Engineer: The target is an HTH luxR-type domain-containing protein from Eggerthellaceae, possibly just one domain of it, and the binder is a nanobody.

Target sequence: MCGGGFARNAVDEAAAAYGLTPRERDVLALLLQGRDGMAIHRLLGISYNTVKTHLKHIYGKCGVASRQQLVSLVHGDSGLLSA

Starting nanobody: QVQLVESGGGLVQAGDSLRLSCAASGRGFRFYNYGWFRQALGKEREFVAVIFAVGSRTYYTDSVKGRFTISRDNAKNTVYLQMNSLKPEDTAVYYCARLSSPLPSGYYRAEEYAYWGQGTQVTVSS

The two are predicted to dock like this:
């Protein structure tokens, strides 16, 4: 069990609330674990440009403009524990 | 299934303050956007205020700006409407509602809200 059980519940709730696709949900989960776009590209086996496209879609669907806003939205202030 | 339950309405004098609460059930409260509408006798339901999840941004109809404050407490799954300097014209049933879309388009239109509370009566006497 990874320490992201709390984060997984938040990611699943965000994905449901914002209508994220399964791949967008996967990208969001890795981003919230502290992975950058290069790590996400390797871990998911998709191109770096595809990761950027997913992030753009996640930002648009959640109504956020930055990674900090996204993290605060999904985790809340009390949910900023390390992944 | 979300349920919204308003409370805190009542009879007050002009110039008084009143705080309404809206308790939301269900998961994911912090991701949703919530508004207050009001309906005076014989009139259509009208937008009062909205609070968004992102940045807790707020918008108000012009007639309440500077007097009403919408807020939220994500730990308590509750939305508030602080109403100061109340006027007889504020007399209405106040409804809490959840916006269907996470984006700000259309927040002032009642048809953009999927879930509604039963309402709480606010009566302001002169």
């Amino acid at each position: 069990m990874c320490g992201g059980g709390f984060a997984r519940n938040a990611v699943d709730e965000a994905a449901a609330a914002y209508g994220l696709t399964p791949r967008e949900r996967d990208v969001l989960a890795l981003l919230l674990q502290g992975r950058d776009g290069m790590a996400i590209h390797r871990l998911l086996g998709i191109s770096y440009n595809t990761v950027k496209t997913h992030l753009k879609h996640i930002y648009g669907k959640c109504g956020v403009a930055s990674r900090q806003q996204l993290v605060s939205l999904v985790h809340g202030d009390s949910g900023l524990l390390s992944a | 299934q979300v349920q919204l339950v308003e409370s805190g309405g009542g009879l007050v004098q002009a110039g008084d303050s009143l705080r309404l609460s809206c308790a939301a059930s269900g998961r994911g409260f912090r991701f949703y956007n919530y508004g207050w509408f009001r309906q005076a006798l014989g009139k259509e339901r009208e937008f009062v205020a909205v609070i968004f999840a992102v940045g807790s941004r707020t918008y108000y109809t012009d007639s309440v700006k500077g007097r009403f404050t919408i807020s939220r407490d994500n730990a308590k799954n509750t939305v508030y409407l602080q109403m100061n300097s109340l006027k007889p014209e504020d007399t209405a049933v106040y409804y809490c509602a959840r916006l269907s879309s996470p984006l700000p388009s259309g927040y002032y239109r009642a048809e953009e809200y999927a879930y509604w509370g039963q309402g709480t009566q606010v009566t302001v006497s002169s």

How does the starting design sit?

Analyst: All structures and binding effects here are computational predictions, not experimental findings. Numbering runs sequentially along each chain, without an antibody scheme.

In CDR1, the binder's F31 lies against target helix residues E13, A14, A17, Y18, L73 and V74, and its backbone hydrogen-bonds to Y18. Beside it, R30 hydrogen-bonds to the backbone of target V74, and Y32 rests on target A17. V54 in CDR2 meets target V64 and L73, while P102 in CDR3 leans on target Y18.

Engineer: Mutations are always in the binder, and each mutant is compared with the baseline, the best design so far. What does R57T do?

Analyst: It is predicted to be neutral. Neither arginine nor threonine at this CDR2 position keeps a steady contact with the target, so the baseline stays.

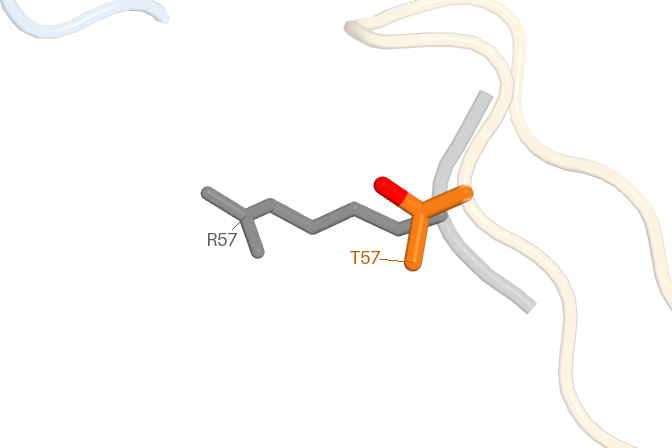
R57T, with no target residue near enough to draw; close-ups show the old side chain in gray, the new one in orange and any target residues in blue. The close-ups each come from a single predicted structure, whose polar contacts are dashed; the discussion ignores those that don't recur across predictions.

Engineer: What about R30Y+F31M+V54K?

Analyst: That mutant comes out behind in the prediction and is dropped. It has no reliable pose, so its new contacts are unknown. It replaces the hydrogen-bonding arginine and the central aromatic ring, and puts a charge where valine meets the target's nonpolar V64 and L73. Any of these could contribute.

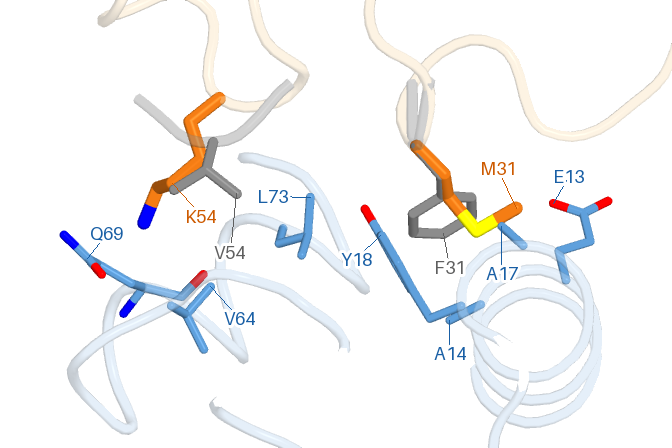
F31M and V54K overlaid on the baseline pose, with target E13, A14, A17, Y18, V64, Q69 and L73.

Engineer: And L103W, in CDR3?

Analyst: L103W is predicted to stabilize the complex and becomes the baseline. Leucine only grazes target G60 and G63. Tryptophan lies against both, reaches V64 and hydrogen-bonds to the backbone of G60. Glycines leave the backbone exposed, which probably suits a broad, flat ring with an NH donor.

The binder's other contacts shift too. R30 gains a hydrogen bond to the backbone of target L73, P102 trades target Y18 for G63, and F31 loses touch with target V74.

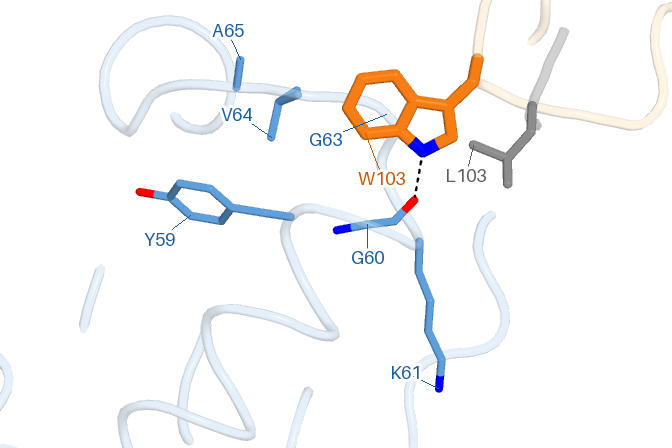
L103W beside target Y59, G60, K61, G63, V64 and A65.

Engineer: How does P102W+W103F compare?

Analyst: It is predicted to be strongly deleterious, with no dependable pose, and is rejected. In the baseline, P102 fits against target C62 and G63. Tryptophan there may be too bulky, and phenylalanine at 103 lacks the NH to bond with target G60. The two effects can't be separated.

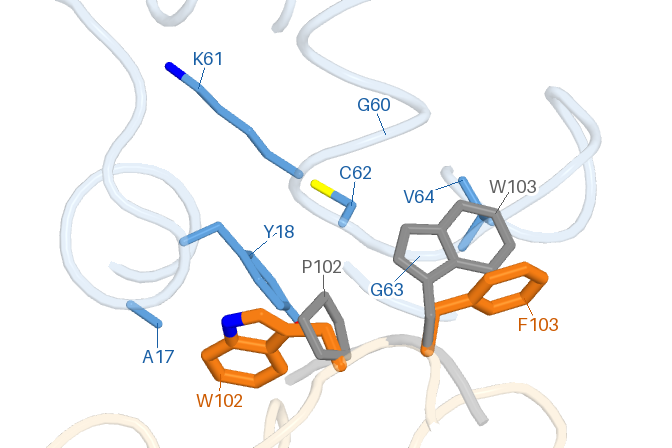
P102W and W103F with target A17, Y18 and G60 through V64.

Engineer: What happens with Y32F+G55E+E112Y?

Analyst: This one comes out ahead in the prediction, and all three mutations carry forward. G55 has no steady contact, whereas E55 rests against target Q69 and hydrogen-bonds to it, a natural pairing of carboxylate and amide. F32 keeps the tyrosine's contact with target A17, and position 112 stays off the interface. The binder's R27 loses a salt bridge with target E13. The Q69 bond is a plausible source of the gain, but no mutation is isolated.

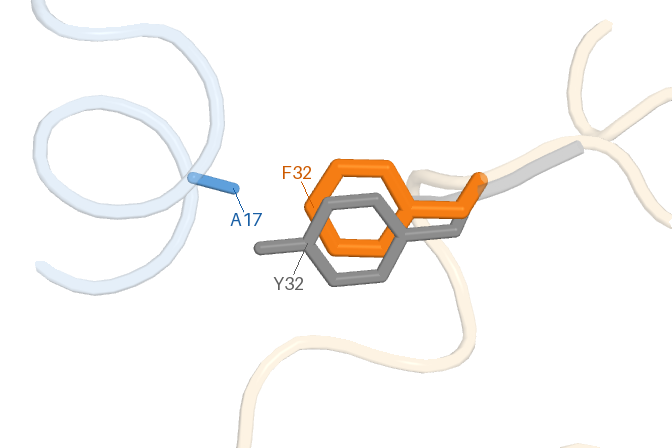
Y32F next to target A17.

Engineer: What does A110P change?

Analyst: The prediction is essentially unchanged, so it isn't kept. This CDR3 position makes no lasting target contact as either alanine or proline.

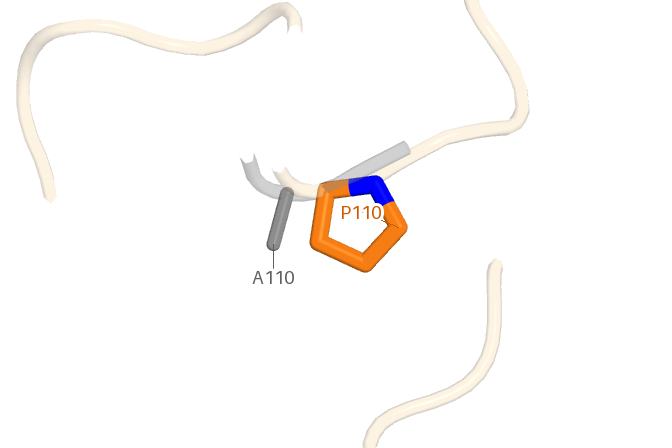
A110P, with no target residue close enough to show.

Engineer: And S56G+Y108D?

Analyst: The pair is predicted to be beneficial and joins the baseline. Neither position 56 in CDR2 nor 108 in CDR3 touches the target steadily, before or after, so the contacts don't explain the gain.

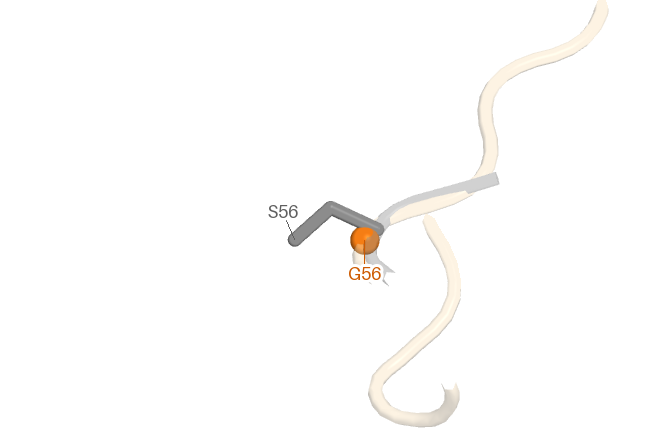
S56G, with no target residue within drawing range.

Engineer: How does R57T fare on this baseline?

Analyst: Again it is predicted to be neutral and is left out. Even with new neighbors at 55 and 56, neither side chain engages the target.

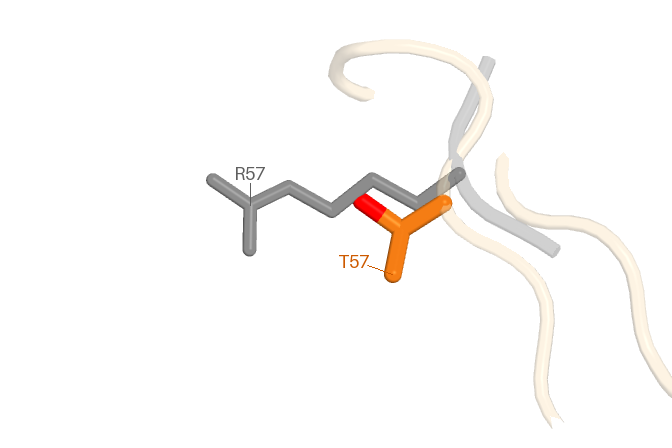
R57T, with no target residue nearby to draw.

Engineer: What about R30A?

Analyst: R30A is predicted to destabilize the complex severely and is discarded. In the current baseline, R30 forms a salt bridge with target E13 and hydrogen-bonds to the backbone of L73 and V74. Alanine can do neither, and the mutant has no trustworthy pose. The arginine's long reach and positive tip seem to tie these two parts of the target to CDR1.

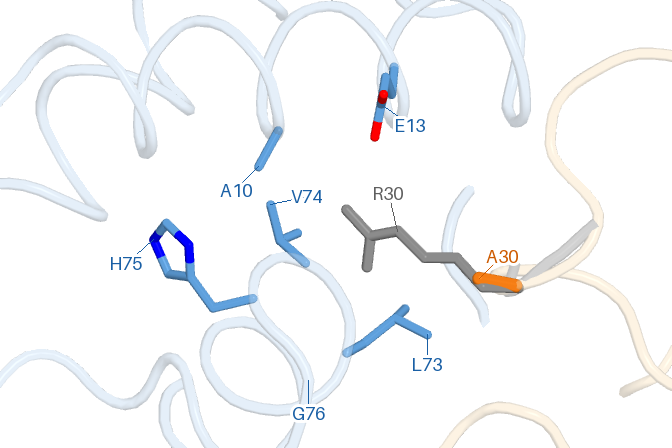
R30A overlaid on the baseline pose, with target A10, E13, L73, V74, H75 and G76.

Engineer: And F31K, next door?

Analyst: It falls far behind in the prediction, also without a reliable pose, so F31 stays. The ring covers a largely nonpolar patch formed by target A14, A17, Y18 and L73, with E13 alongside. Lysine could in principle pair with E13, but a flexible, charged chain is probably a poor substitute on that surface.

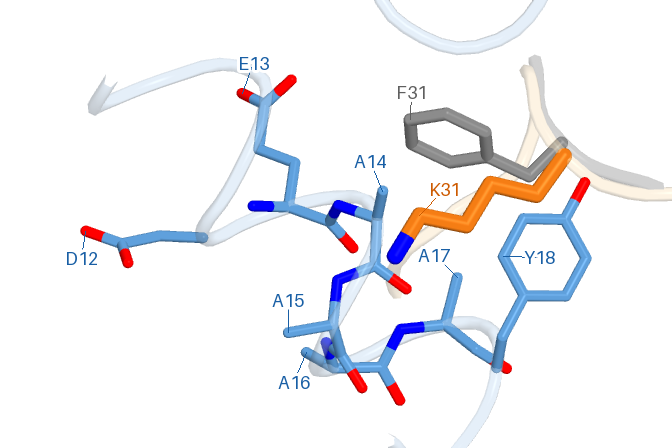
F31K overlaid on the baseline pose, with target D12 through Y18.

Engineer: What does G28F+F32Y+V54I give?

Analyst: The combination is predicted to be highly deleterious and is not adopted. G28 has no steady contact, while F28 reaches target E13, A16 and A17. Y32 only skims A17, where F32 sits against it. I54 keeps the valine's current partners, target Q69 and L73, and adds V64, but the binder's E55 loses Q69 altogether. The extra bulk may displace useful contacts, though no single mutation can be blamed.

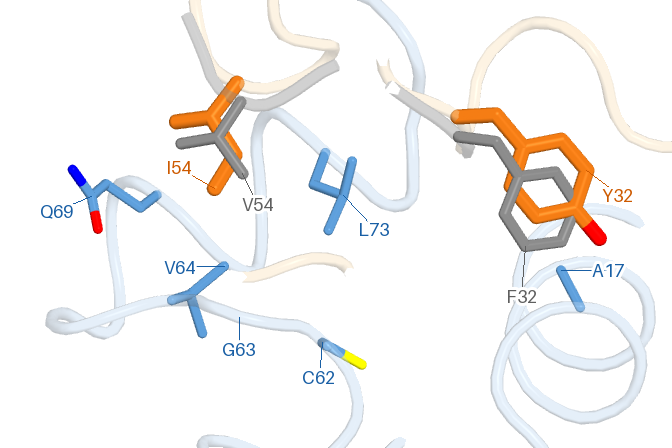
V54I and F32Y with target A17, C62, G63, V64, Q69 and L73.

Engineer: How about E55G+S100T+W103L?

Analyst: A large destabilization is predicted, and the baseline holds. G55 gives up the glutamate's contact and hydrogen bond with target Q69. L103 keeps only target G63, losing V64 and the bond to G60, while the binder's P102 regains target Y18. Position 100 makes no steady contact either way. The lost interactions at 55 and 103 are the likely causes, in unknown proportion.

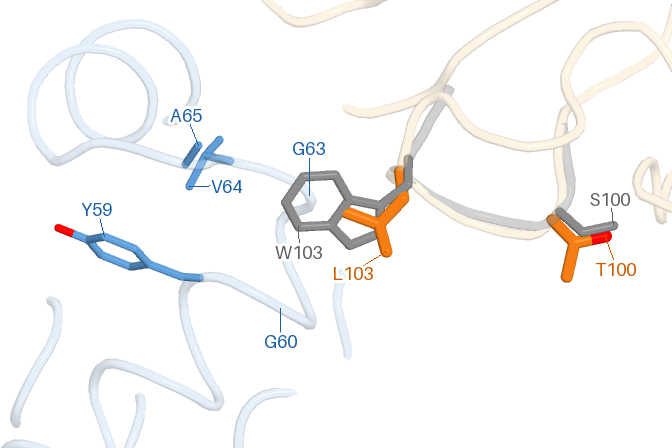
W103L and S100T with target Y59, G60, G63, V64 and A65.

Engineer: And G28V+P102Q?

Analyst: That mutant comes out far behind in the prediction and is set aside. V28 adds a contact with target A17. Q102 keeps target C62 but exchanges G63 for Y18. Both mutations may alter loop shape, since glycine allows unusual backbone angles and proline restrains them, but the contacts alone don't account for so large a drop.

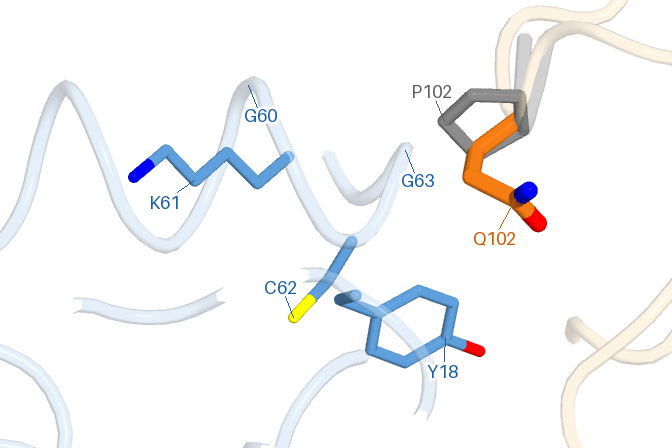
P102Q beside target Y18, G60, K61, C62 and G63.

Engineer: What is the effect of R30P+F31Y?

Analyst: It is predicted to be severely deleterious and goes no further. No credible pose emerges. Proline can't reproduce the arginine's salt bridge or hydrogen bonds, and tyrosine brings a hydroxyl to a mostly nonpolar patch. Since R30A alone costs so much, losing the arginine could be enough, which leaves F31Y itself unresolved.

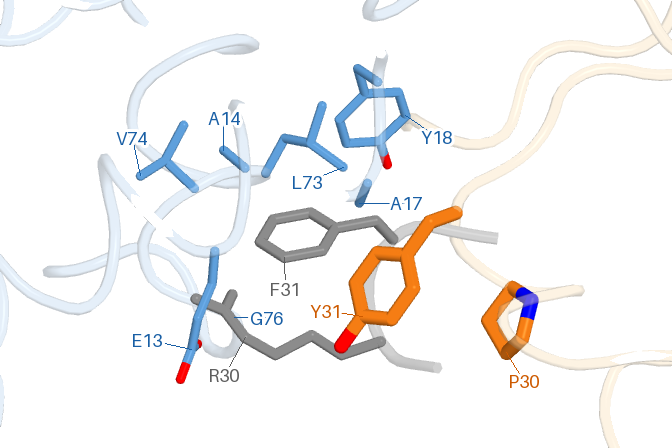
F31Y and R30P with target E13, A14, A17, Y18, L73, V74 and G76.

Engineer: What about R30Y by itself?

Analyst: The prediction puts it far behind, so R30 remains. Y30 rests on target L73, and the binder's V54 picks up target V64, but the E13 salt bridge and the backbone hydrogen bonds are gone. Together with R30A, this suggests that the position needs arginine's charge and hydrogen-bond donors, and that bulk is no replacement.

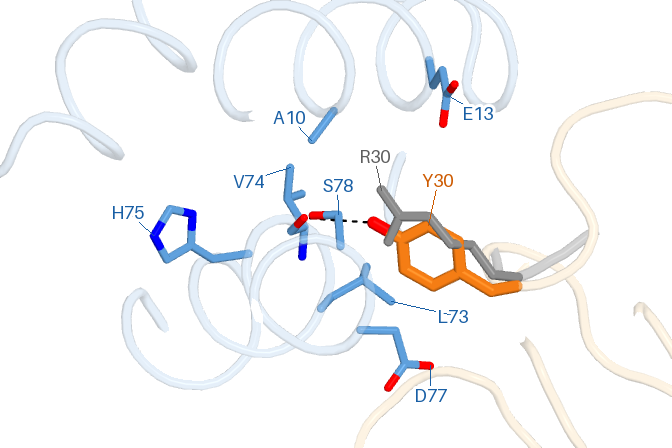
R30Y among target A10, E13, L73, V74, H75, D77 and S78.

Engineer: And F31W?

Analyst: F31W is predicted to destabilize the complex, though less than F31K, and is not kept. Tryptophan retains the phenylalanine's contacts, including the backbone hydrogen bond to target Y18, and adds target V74. The binder's V54 also gains target V64. However, R30 loses its salt bridge with target E13. The patch appears to accept an aromatic ring, but the larger one may disturb the neighboring arginine.

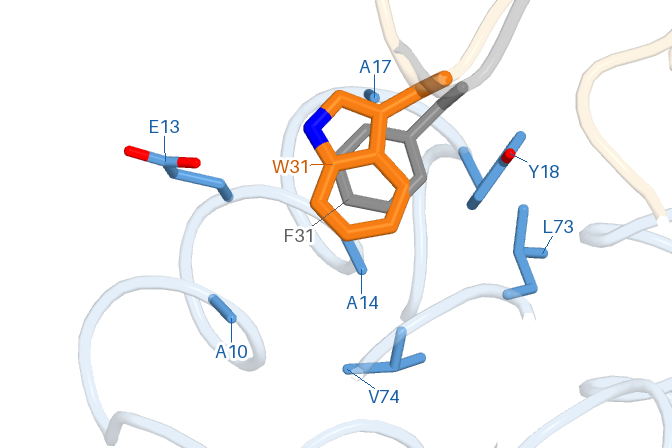
F31W with target A10, E13, A14, A17, Y18, L73 and V74.

Engineer: How does R57T+W103L+A110P do?

Analyst: It comes out behind in the prediction, leaving the baseline in place. L103 merely brushes target G60 and G63, without the tryptophan's hydrogen bond or its contact with V64. The binder's P102 slips from target G63 to Y18. Positions 57 and 110 still make no steady contact, and each of those mutations is predicted to be neutral alone, so W103L is the probable cause.

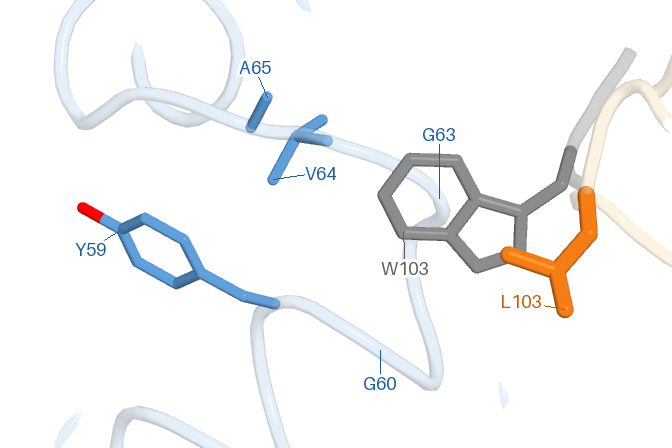
W103L beside target Y59, G60, G63, V64 and A65.

Engineer: Which design is best overall?

Analyst: The one carrying Y32F+G55E+S56G+L103W+Y108D+E112Y. It comes out far ahead of the start in the prediction, with moderate confidence in its modelled interface.

Final nanobody: QVQLVESGGGLVQAGDSLRLSCAASGRGFRFFNYGWFRQALGKEREFVAVIFAVEGRTYYTDSVKGRFTISRDNAKNTVYLQMNSLKPEDTAVYYCARLSSPWPSGYDRAEYYAYWGQGTQVTVSS

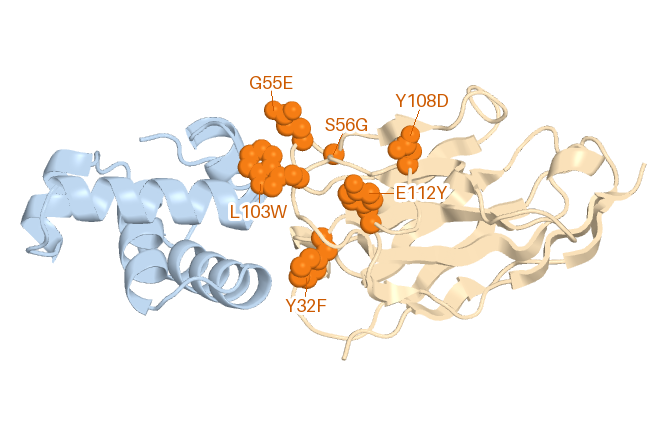
The final complex, with the target in pale blue, the binder in pale orange and side chains that differ from the start as orange spheres.

Engineer: So what does this target want from a binder?

Analyst: The predictions favor arginine at binder position 30, linking target E13 to the backbone of L73 and V74, and phenylalanine at 31, covering the patch around target A14, A17, Y18 and L73. They also favor tryptophan at 103, lying over target G60, G63 and V64 and hydrogen-bonding to the G60 backbone. Single mutations support each of these choices.

The evidence is less direct for the rest, which change only in combination. The preferred design has phenylalanine at 32 on target A17, a compact valine at 54 against target Q69 and L73, glutamate at 55 bonding to Q69, and proline at 102 against target C62 and G63. It also keeps G56 and D108, whose joint predicted benefit is unexplained.

The predictions argue against removing R30, putting lysine or tryptophan at 31, or shrinking W103 to leucine. More tentatively, they disfavor replacing G28 or P102. Extra nonpolar contact is not enough in itself, as mutants that gain it while losing the polar links to target E13 or Q69 come out behind in the prediction.